Editing a nanobody against a bacterial glyoxalase-family protein

We start with a nanobody of 123 residues, modelled against two helical stretches and the neighboring loops of a bacterial glyoxalase/bleomycin resistance protein/dioxygenase. Every structure and outcome here is a computed prediction, and none comes from an assay.

Here is the target: MDEQPYAAAITFVPVADLHASAVCYGAALGLPLVLDQGGIHIYRVARGGYLGLCQQAAPPIADDRLILTIVTADVDAVYQRLVAAGITTDGPPRENPRYRIYHFFARDPDGYRLEVQRFLHPFDGDERQTR

And here is the starting design: QVQLQESGGGLVQAGGSLRLSCTTSGFTSSFTSTSWFRQAPGEEREFVGAILWAFGYTDYADSVKGRFTISRDNAKNTFYLQMNSLKTEDTAVYYCAAGRGFRLRREKNVKYWGQGTQVTVSS

Computed backbone of the complex, before any changes:
Amino acid sequence: MDEQPYAAAITFVPVADLHASAVCYGAALGLPLVLDQGGIHIYRVARGGYLGLCQQAAPPIADDRLILTIVTADVDAVYQRLVAAGITTDGPPRENPRYRIYHFFARDPDGYRLEVQRFLHPFDGDERQTR
Amino acid sequence: QVQLQESGGGLVQAGGSLRLSCTTSGFTSSFTSTSWFRQAPGEEREFVGAILWAFGYTDYADSVKGRFTISRDNAKNTFYLQMNSLKTEDTAVYYCAAGRGFRLRREKNVKYWGQGTQVTVSS
């Protein structure tokens, strides 16, 4: 394991309703809630990677320059879970040969772009290959 | 047509317990959740709790968290609200509701309502 001075990275985004976000990230995506500080929830996405949600009464409109991408071998299963939770998707998973990925997009409760994908080529960050 | 029928309401002393049932029929695959709301006299209807049909995910209002539990039976046609440690503030008409999507607490996302059952908690 490489020595790094950094233990984790957290991406924080504002959201309108933490309860609606919990259906998406907690229930459908199955991410563990690792911190609850009232108006702030932090979900673990992967080892060392987290998504923080900050509740605001009038958050900014979601910015399409940001894509929240989750990498998993189980793209089809995650797709079915998001559909079952009523999350809007851009259709079933498909290959994108330009980037050599298998993926789909969804919109979270605040309209943030959510991508679920696996790589169709070697990727050093895939921790499941290390067991 | 989709129908919801509540039962099990009644009079109970503070500190007691009561179990409400919601029997559902006519449901289609377009619905994703069942929820409970309540309305006390002169007040707006408020969220009590919900269960997402997929995954068994539950959410509760802070005022009832730890005291109320939502569950469903194996047949998936009946949902329950187990109410423990009841307080006089829990007195209300309780409604079972069915809806779609992830905004489980939002009354306006409810598509079908039951007729309600009275719960009265005496001191």

Numbering runs sequentially along each chain, without an antibody scheme. In the binder's CDR2 loop, Leu52 rests on target Ala85, Ala54 on target Ala84, Phe55 on target Ala27, Ala28 and Arg81, and Tyr57 on target Val23 and Ala27. In CDR3, Phe102 covers target Val23 and Pro109, while Arg103 hydrogen-bonds to that proline's backbone. Binder Leu104 and Arg105 lie against target Val23 and His19, respectively. This is our working design, which an edited version replaces only by outranking it.

Round one brings Phe55Thr, Gly101Phe and Arg105Tyr. Following these edits, the target is predicted to be bound less well than by the working design. The ring on target Ala27, Ala28 and Arg81 goes, as does the arginine on target His19, and a glycine grazing target Ala85 and Gly86 becomes bulky. The variant cannot be placed reliably, and any of the three could be responsible.

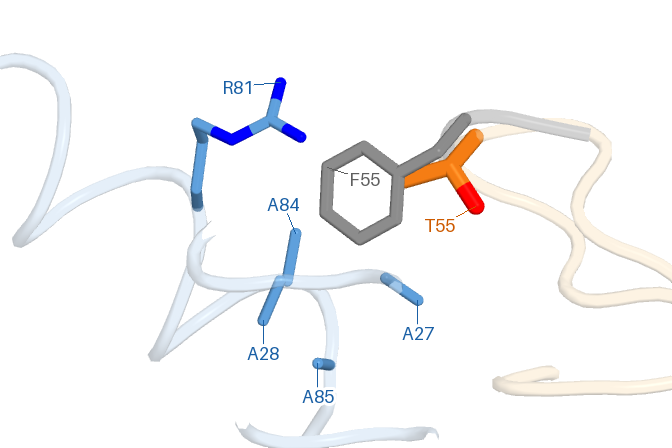
Phe55Thr is overlaid on the earlier pose near target Ala27, Ala28 and Arg81, with the old side chain gray, the new one orange and target residues blue. These views use one predicted model apiece and draw its polar contacts as dashes; the description keeps to bonds found in a majority of the models.

Round two pairs Arg100Glu with Phe102Met, and the predicted consequence for complex formation is a loss. The charge reverses beside target Gly86, and a flexible chain replaces the ring on target Val23 and Pro109. With no dependable pose, we cannot say what either new residue touches.

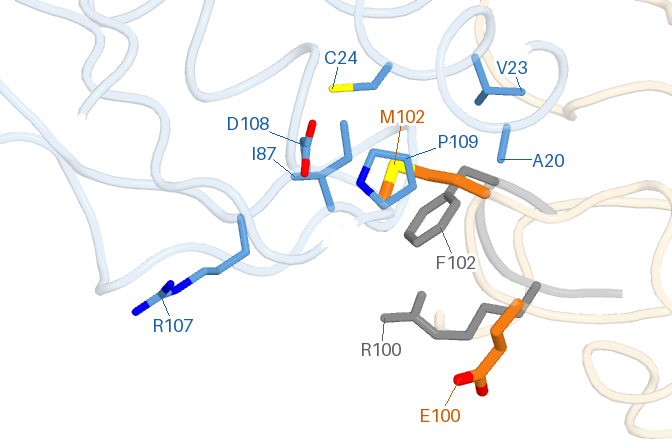
Phe102Met and Arg100Glu appear with target Ala20, Val23, Ile87 and Pro109.

In round three's computed complex, the Tyr57Leu, Gly101His and Arg103Tyr variant binds less favorably than the working design. It gives up the ring on target Val23 and Ala27, the arginine bonded to target Pro109, and a glycine that may help the loop bend. Its placement is uncertain.

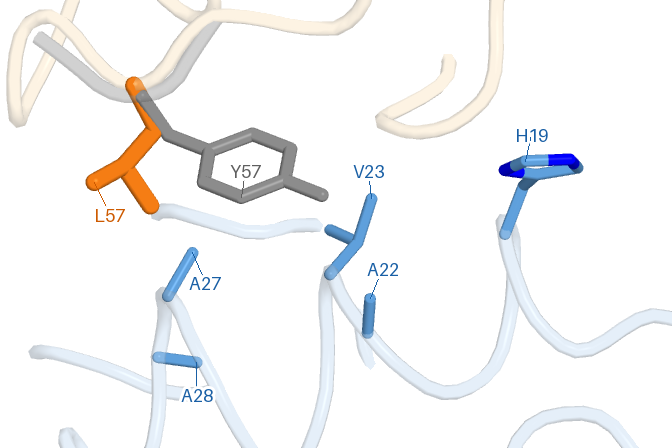
Tyr57Leu is overlaid on the earlier pose beside target Val23 and Ala27.

After Phe55Leu and Arg103Phe in round four, we expect weaker binding than with the working design. The packing against target Ala27, Ala28 and Arg81 and the hydrogen bond to target Pro109 are both at stake, and no convincing pose emerges to tell their effects apart.

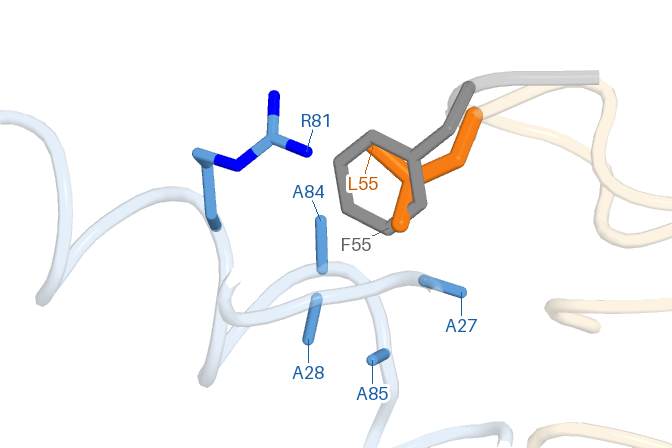
Phe55Leu is set on the earlier pose among target Ala27, Ala28, Arg81 and Ala84.

Round five combines Phe55Trp, Tyr57Trp and Gly101Arg, for a predicted loss. Both rings bordering target Ala27 grow, and a long charged chain replaces the glycine near target Ala85. Crowding is plausible, although the variant has no trustworthy pose in which to check it.

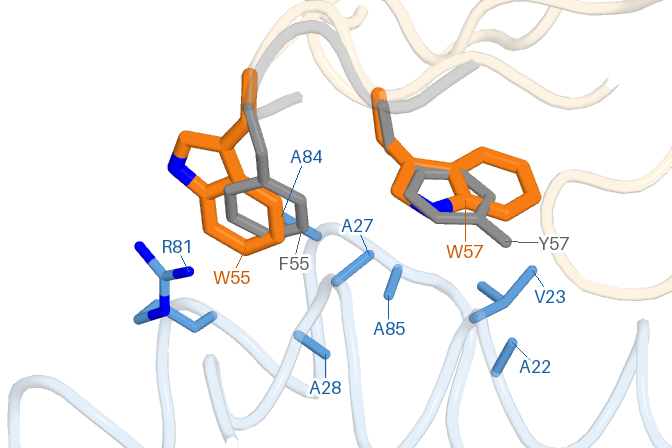
Phe55Trp and Tyr57Trp are overlaid on the earlier pose with target Val23, Ala27 and Arg81.

In round six, Arg103Phe alone is modelled to bind less favorably than the working design. Phenylalanine's side chain cannot donate a hydrogen bond to the backbone of target Pro109, and the complex becomes uncertain. That bond may matter in the starting design, which we still hold.

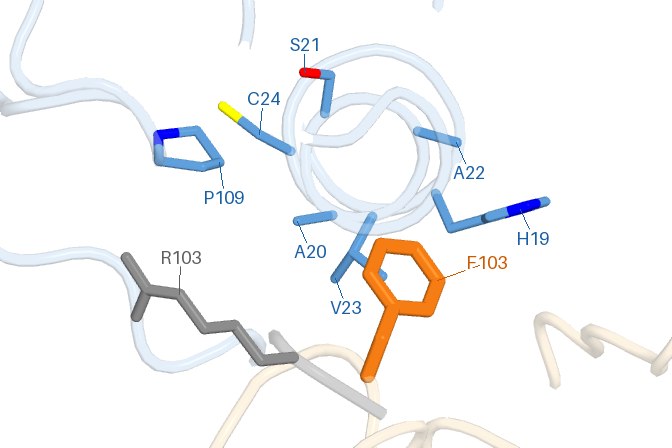
Arg103Phe is set on the earlier pose near target Ala20 and Pro109.

Following Phe55Leu alone in round seven, the target is predicted to be bound better than by the working design. Leucine keeps the contacts with target Ala27, Ala28 and Arg81 and adds target Ala84. A branched aliphatic chain may settle among those small methyl groups more easily than a flat ring. We carry it forward, and round four's loss now points to Arg103Phe.

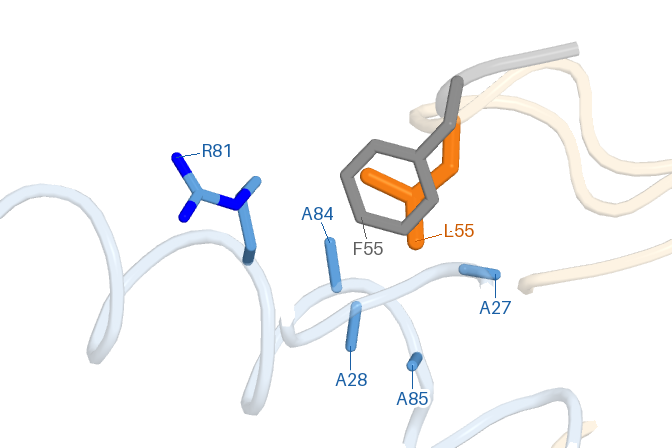
Phe55Leu appears among target Ala27, Ala28, Arg81, Ala84 and Ala85.

Round eight makes Leu55Phe, Asp59Ser and Arg103Val, and the predicted consequence is a large loss. It undoes the leucine, changes an aspartate that only brushes target His19, and removes the hydrogen-bond donor for target Pro109. No reliable pose remains, and the costs may be adding up.

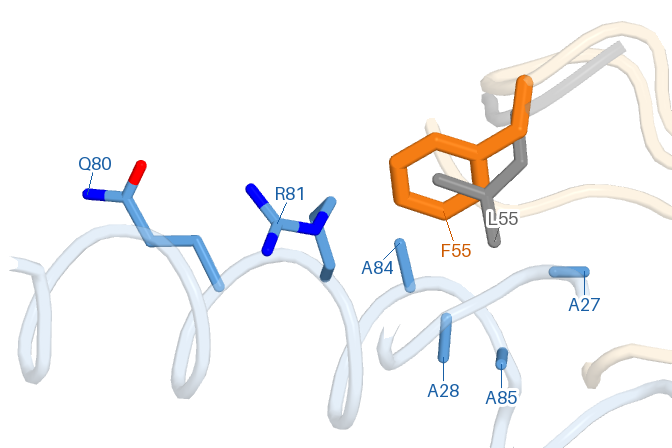
Leu55Phe is overlaid on the earlier pose beside target Ala28, Arg81 and Ala84.

In round nine's computed complex, the Phe102Val variant binds more favorably than the working design. Valine holds the phenylalanine's contacts with target Val23, Ile87 and Pro109, and also reaches target Ala20. Over in CDR1, binder Thr32 comes to rest on target Ala85. Perhaps a compact hydrophobic residue lets the nanobody sit closer to this nonpolar patch. We keep the valine.

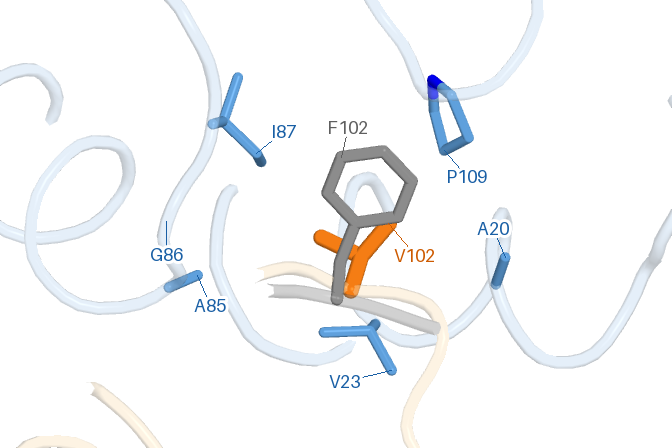
Phe102Val appears with target Ala20, Val23, Ile87 and Pro109.

Round ten brings Gly56Asn, Arg103Phe and Glu107Arg, after which we expect better binding than with the working design. Binder residue 103 trades its hydrogen bond for packing against target Ala20 and Pro109, both reasonable partners for an aromatic ring. Binder positions 56 and 107 make no lasting contact before or after, and binder Thr32 leaves target Ala85.

All three edits go forward. Remember that Arg103Phe was a predicted loss on its own. The smaller neighbor at binder position 102 may now make room for it, or the accompanying edits may supply the gain; this round cannot decide.

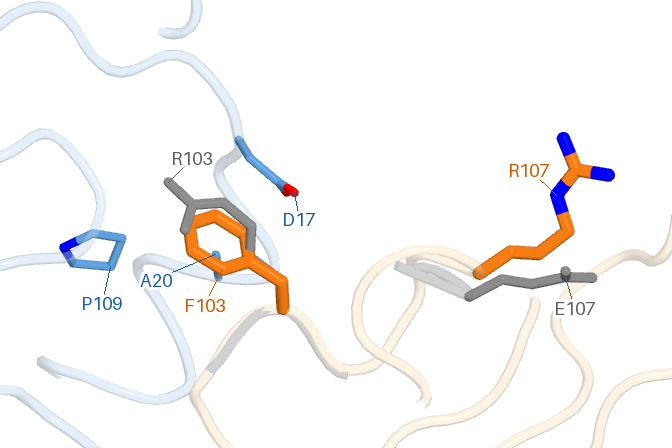
Arg103Phe and Glu107Arg appear with target Asp17, Ala20 and Pro109.

Round eleven is Asn109Glu in the binder, and its predicted effect is a large loss. The asparagine has no stable contact with the target, and the variant cannot be placed with confidence, so contacts offer no explanation. The added negative charge might disturb CDR3, or be unwelcome near a target with more acidic than basic residues.

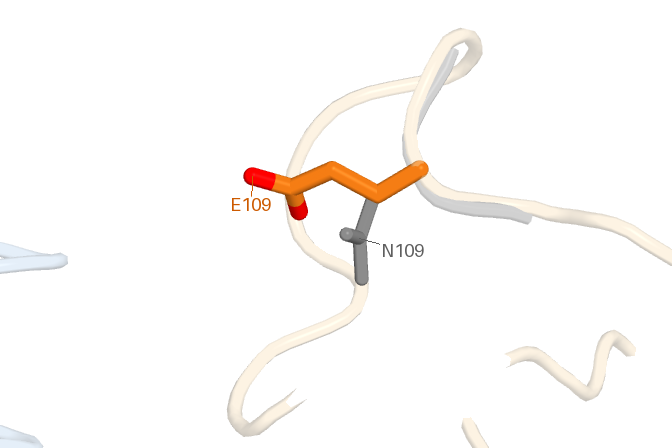
Binder Asn109Glu is overlaid on the earlier pose, with no target residue near enough to draw.

In round twelve, Asn109Glu with Lys111Ala is modelled to bind far less favorably than the working design. Neither original residue holds on to the target, and the pose is again unresolved. Since the glutamate is costly alone, we learn only that removing the lysine does not rescue it.

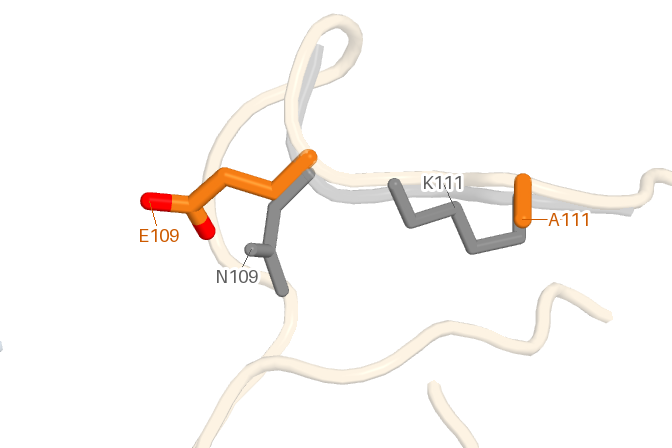
Asn109Glu and Lys111Ala are set on the earlier pose, with no target residue close by.

Following Phe31Ser, Ser33Asn and Trp53Thr in round thirteen, the target is predicted to be bound much less well. None of the original residues touches it steadily, yet the variant finds no dependable pose. Removing two aromatic side chains together might unsettle the binder's loops, but the contacts are silent on this.

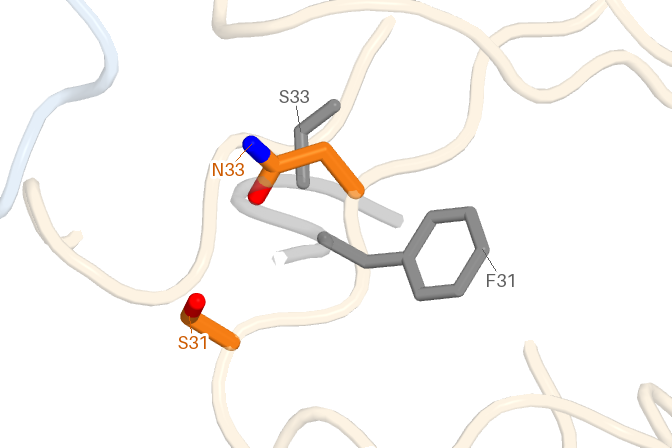
Ser33Asn and Phe31Ser appear with no target residue within drawing range.

Round fourteen combines Ser33Asn, Val102Phe and Lys111Asp, and the computed consequence is a loss. The restored ring keeps target Val23, Ile87 and Pro109 but misses target Ala20. Binder Ala54 gains packing against target Ala84, and binder Arg106 against target Asp17. The result fits a preference for valine, though the other edits, including a charge reversal, could contribute without touching the target.

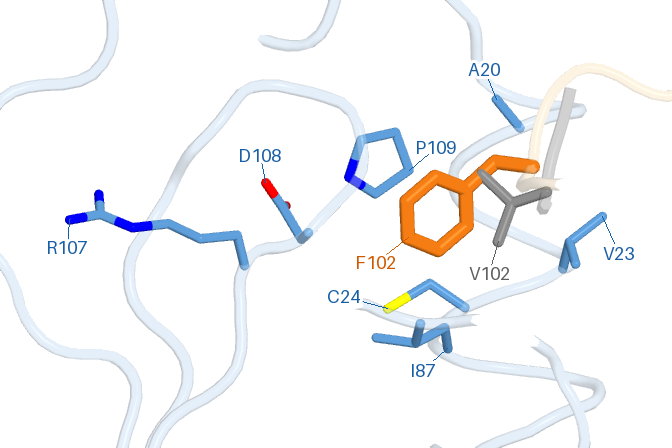
Val102Phe appears with target Ala20, Val23, Ile87 and Pro109.

In round fifteen's modelled complex, the Leu55Phe, Val102Phe and Arg106Thr variant binds less favorably than the working design. Both rings actually touch more: binder Phe55 adds target Ala85, and binder Phe102 adds target Cys24 and Asp108. Binder Thr32 and Ala54 also pick up target Ala85 and Ala84. Threonine, however, loses the arginine's salt bridge to target Asp17. Broader contact need not mean a better fit, although we cannot separate the lost bridge from the two reversals.

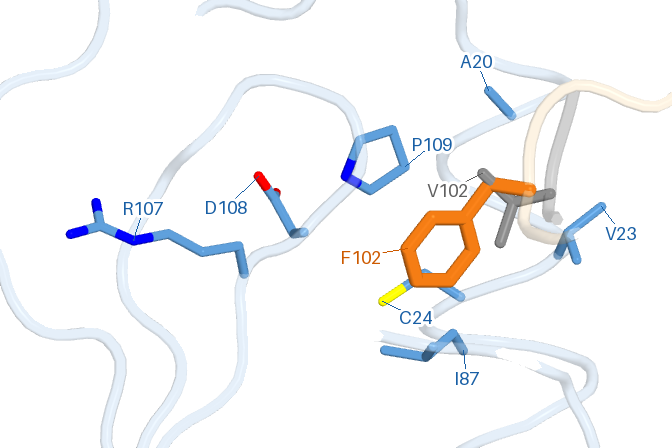
Val102Phe appears beside target Val23, Cys24, Asp108 and Pro109.

After Phe31Ile in round sixteen, the target is expected to be bound about as well as by the working design. Neither side chain makes a persistent contact, so this position seems to tolerate another hydrophobic residue. The phenylalanine stays.

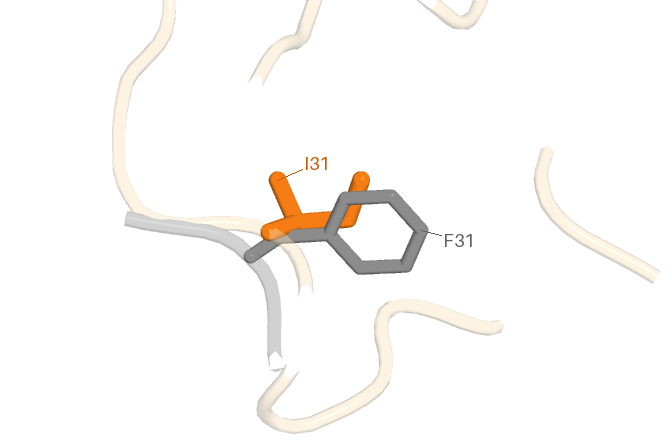
Phe31Ile appears with no target residue near enough to draw.

Round seventeen pairs Ser33Asn with Trp53Thr, and the predicted consequence is a gain. Neither position engages the target steadily, before or after, so the effect looks indirect. Binder Thr32 now lies against target Ala84, Ala85 and Gly86, while binder Leu55 leaves target Ala27 and binder Arg105 loses a hydrogen bond to target His19. The loops may have shifted toward the end of the second helical stretch. We keep both edits. Round thirteen differed only by Phe31Ser, which implicates that serine, at least in this combination.

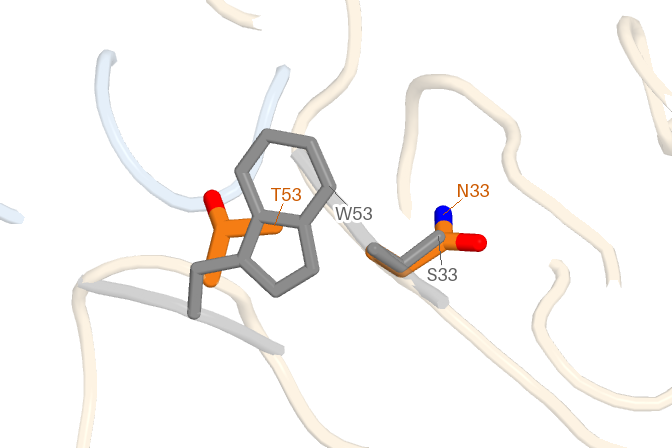
Ser33Asn and Trp53Thr appear with no target residue close by.

In round eighteen, the Arg100Asp variant is computed to bind far less favorably than the working design. The arginine only skims target Val83 and Gly86. Aspartate makes no lasting contact, and binder Thr32 loses target Ala84 and Gly86. A residue at the rim may therefore help position other parts of the binder, through its length or its charge. The arginine stays.

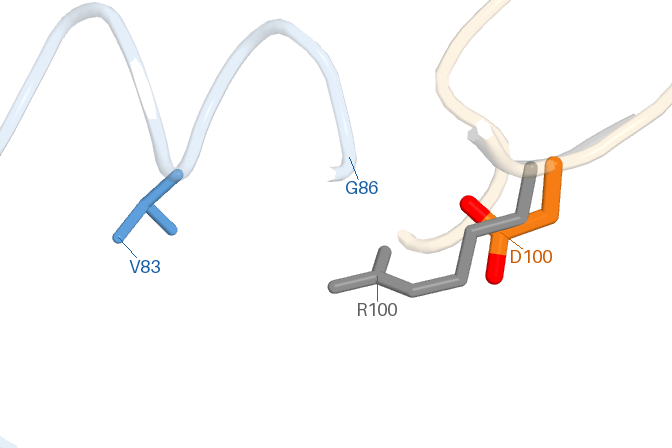
Arg100Asp appears beside target Val83 and Gly86.

The best design overall is the one from round seventeen. It carries Ser33Asn, Trp53Thr, Phe55Leu, Gly56Asn, Phe102Val, Arg103Phe and Glu107Arg, and it is predicted to bind far better than the start, with a confidently modelled interface.

Here is its sequence: QVQLQESGGGLVQAGGSLRLSCTTSGFTSSFTNTSWFRQAPGEEREFVGAILTALNYTDYADSVKGRFTISRDNAKNTFYLQMNSLKTEDTAVYYCAAGRGVFLRRRKNVKYWGQGTQVTVSS

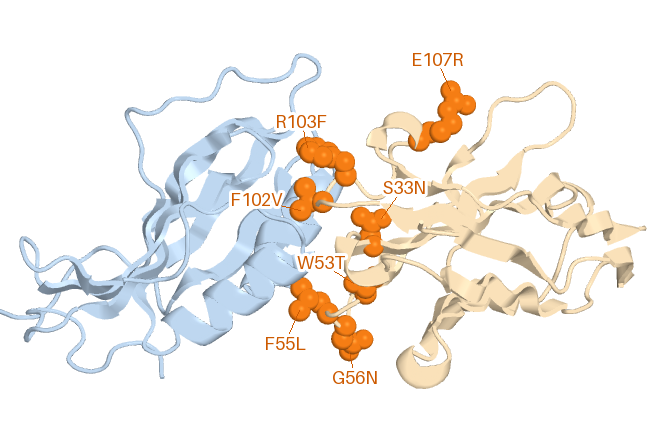
The whole final complex shows the target in pale blue and the binder in pale orange, with side chains that differ from the start as orange spheres.

So what does this target want? The predictions favor compact hydrophobic side chains on its alanine-rich surface: binder Leu55 against target Ala28, Arg81, Ala84 and Ala85, and binder Val102 against target Ala20, Val23, Ile87 and Pro109. Binder Leu52, Tyr57 and Leu104 gather around target Val23, and the small Thr32 of the binder covers target Ala84 through Gly86. Binder Phe103 lies on target Ala20 and Pro109, though it is favored only in the company of other edits. At the polar edge, binder Arg105 leans on target His19, and binder Arg106 supplies a positive partner for target Asp17.

The predictions discourage aromatic rings at binder positions 55 and 102, and acidic residues at binder positions 100 and 109. They also favor keeping binder position 31 hydrophobic, even though it makes no steady contact with the target.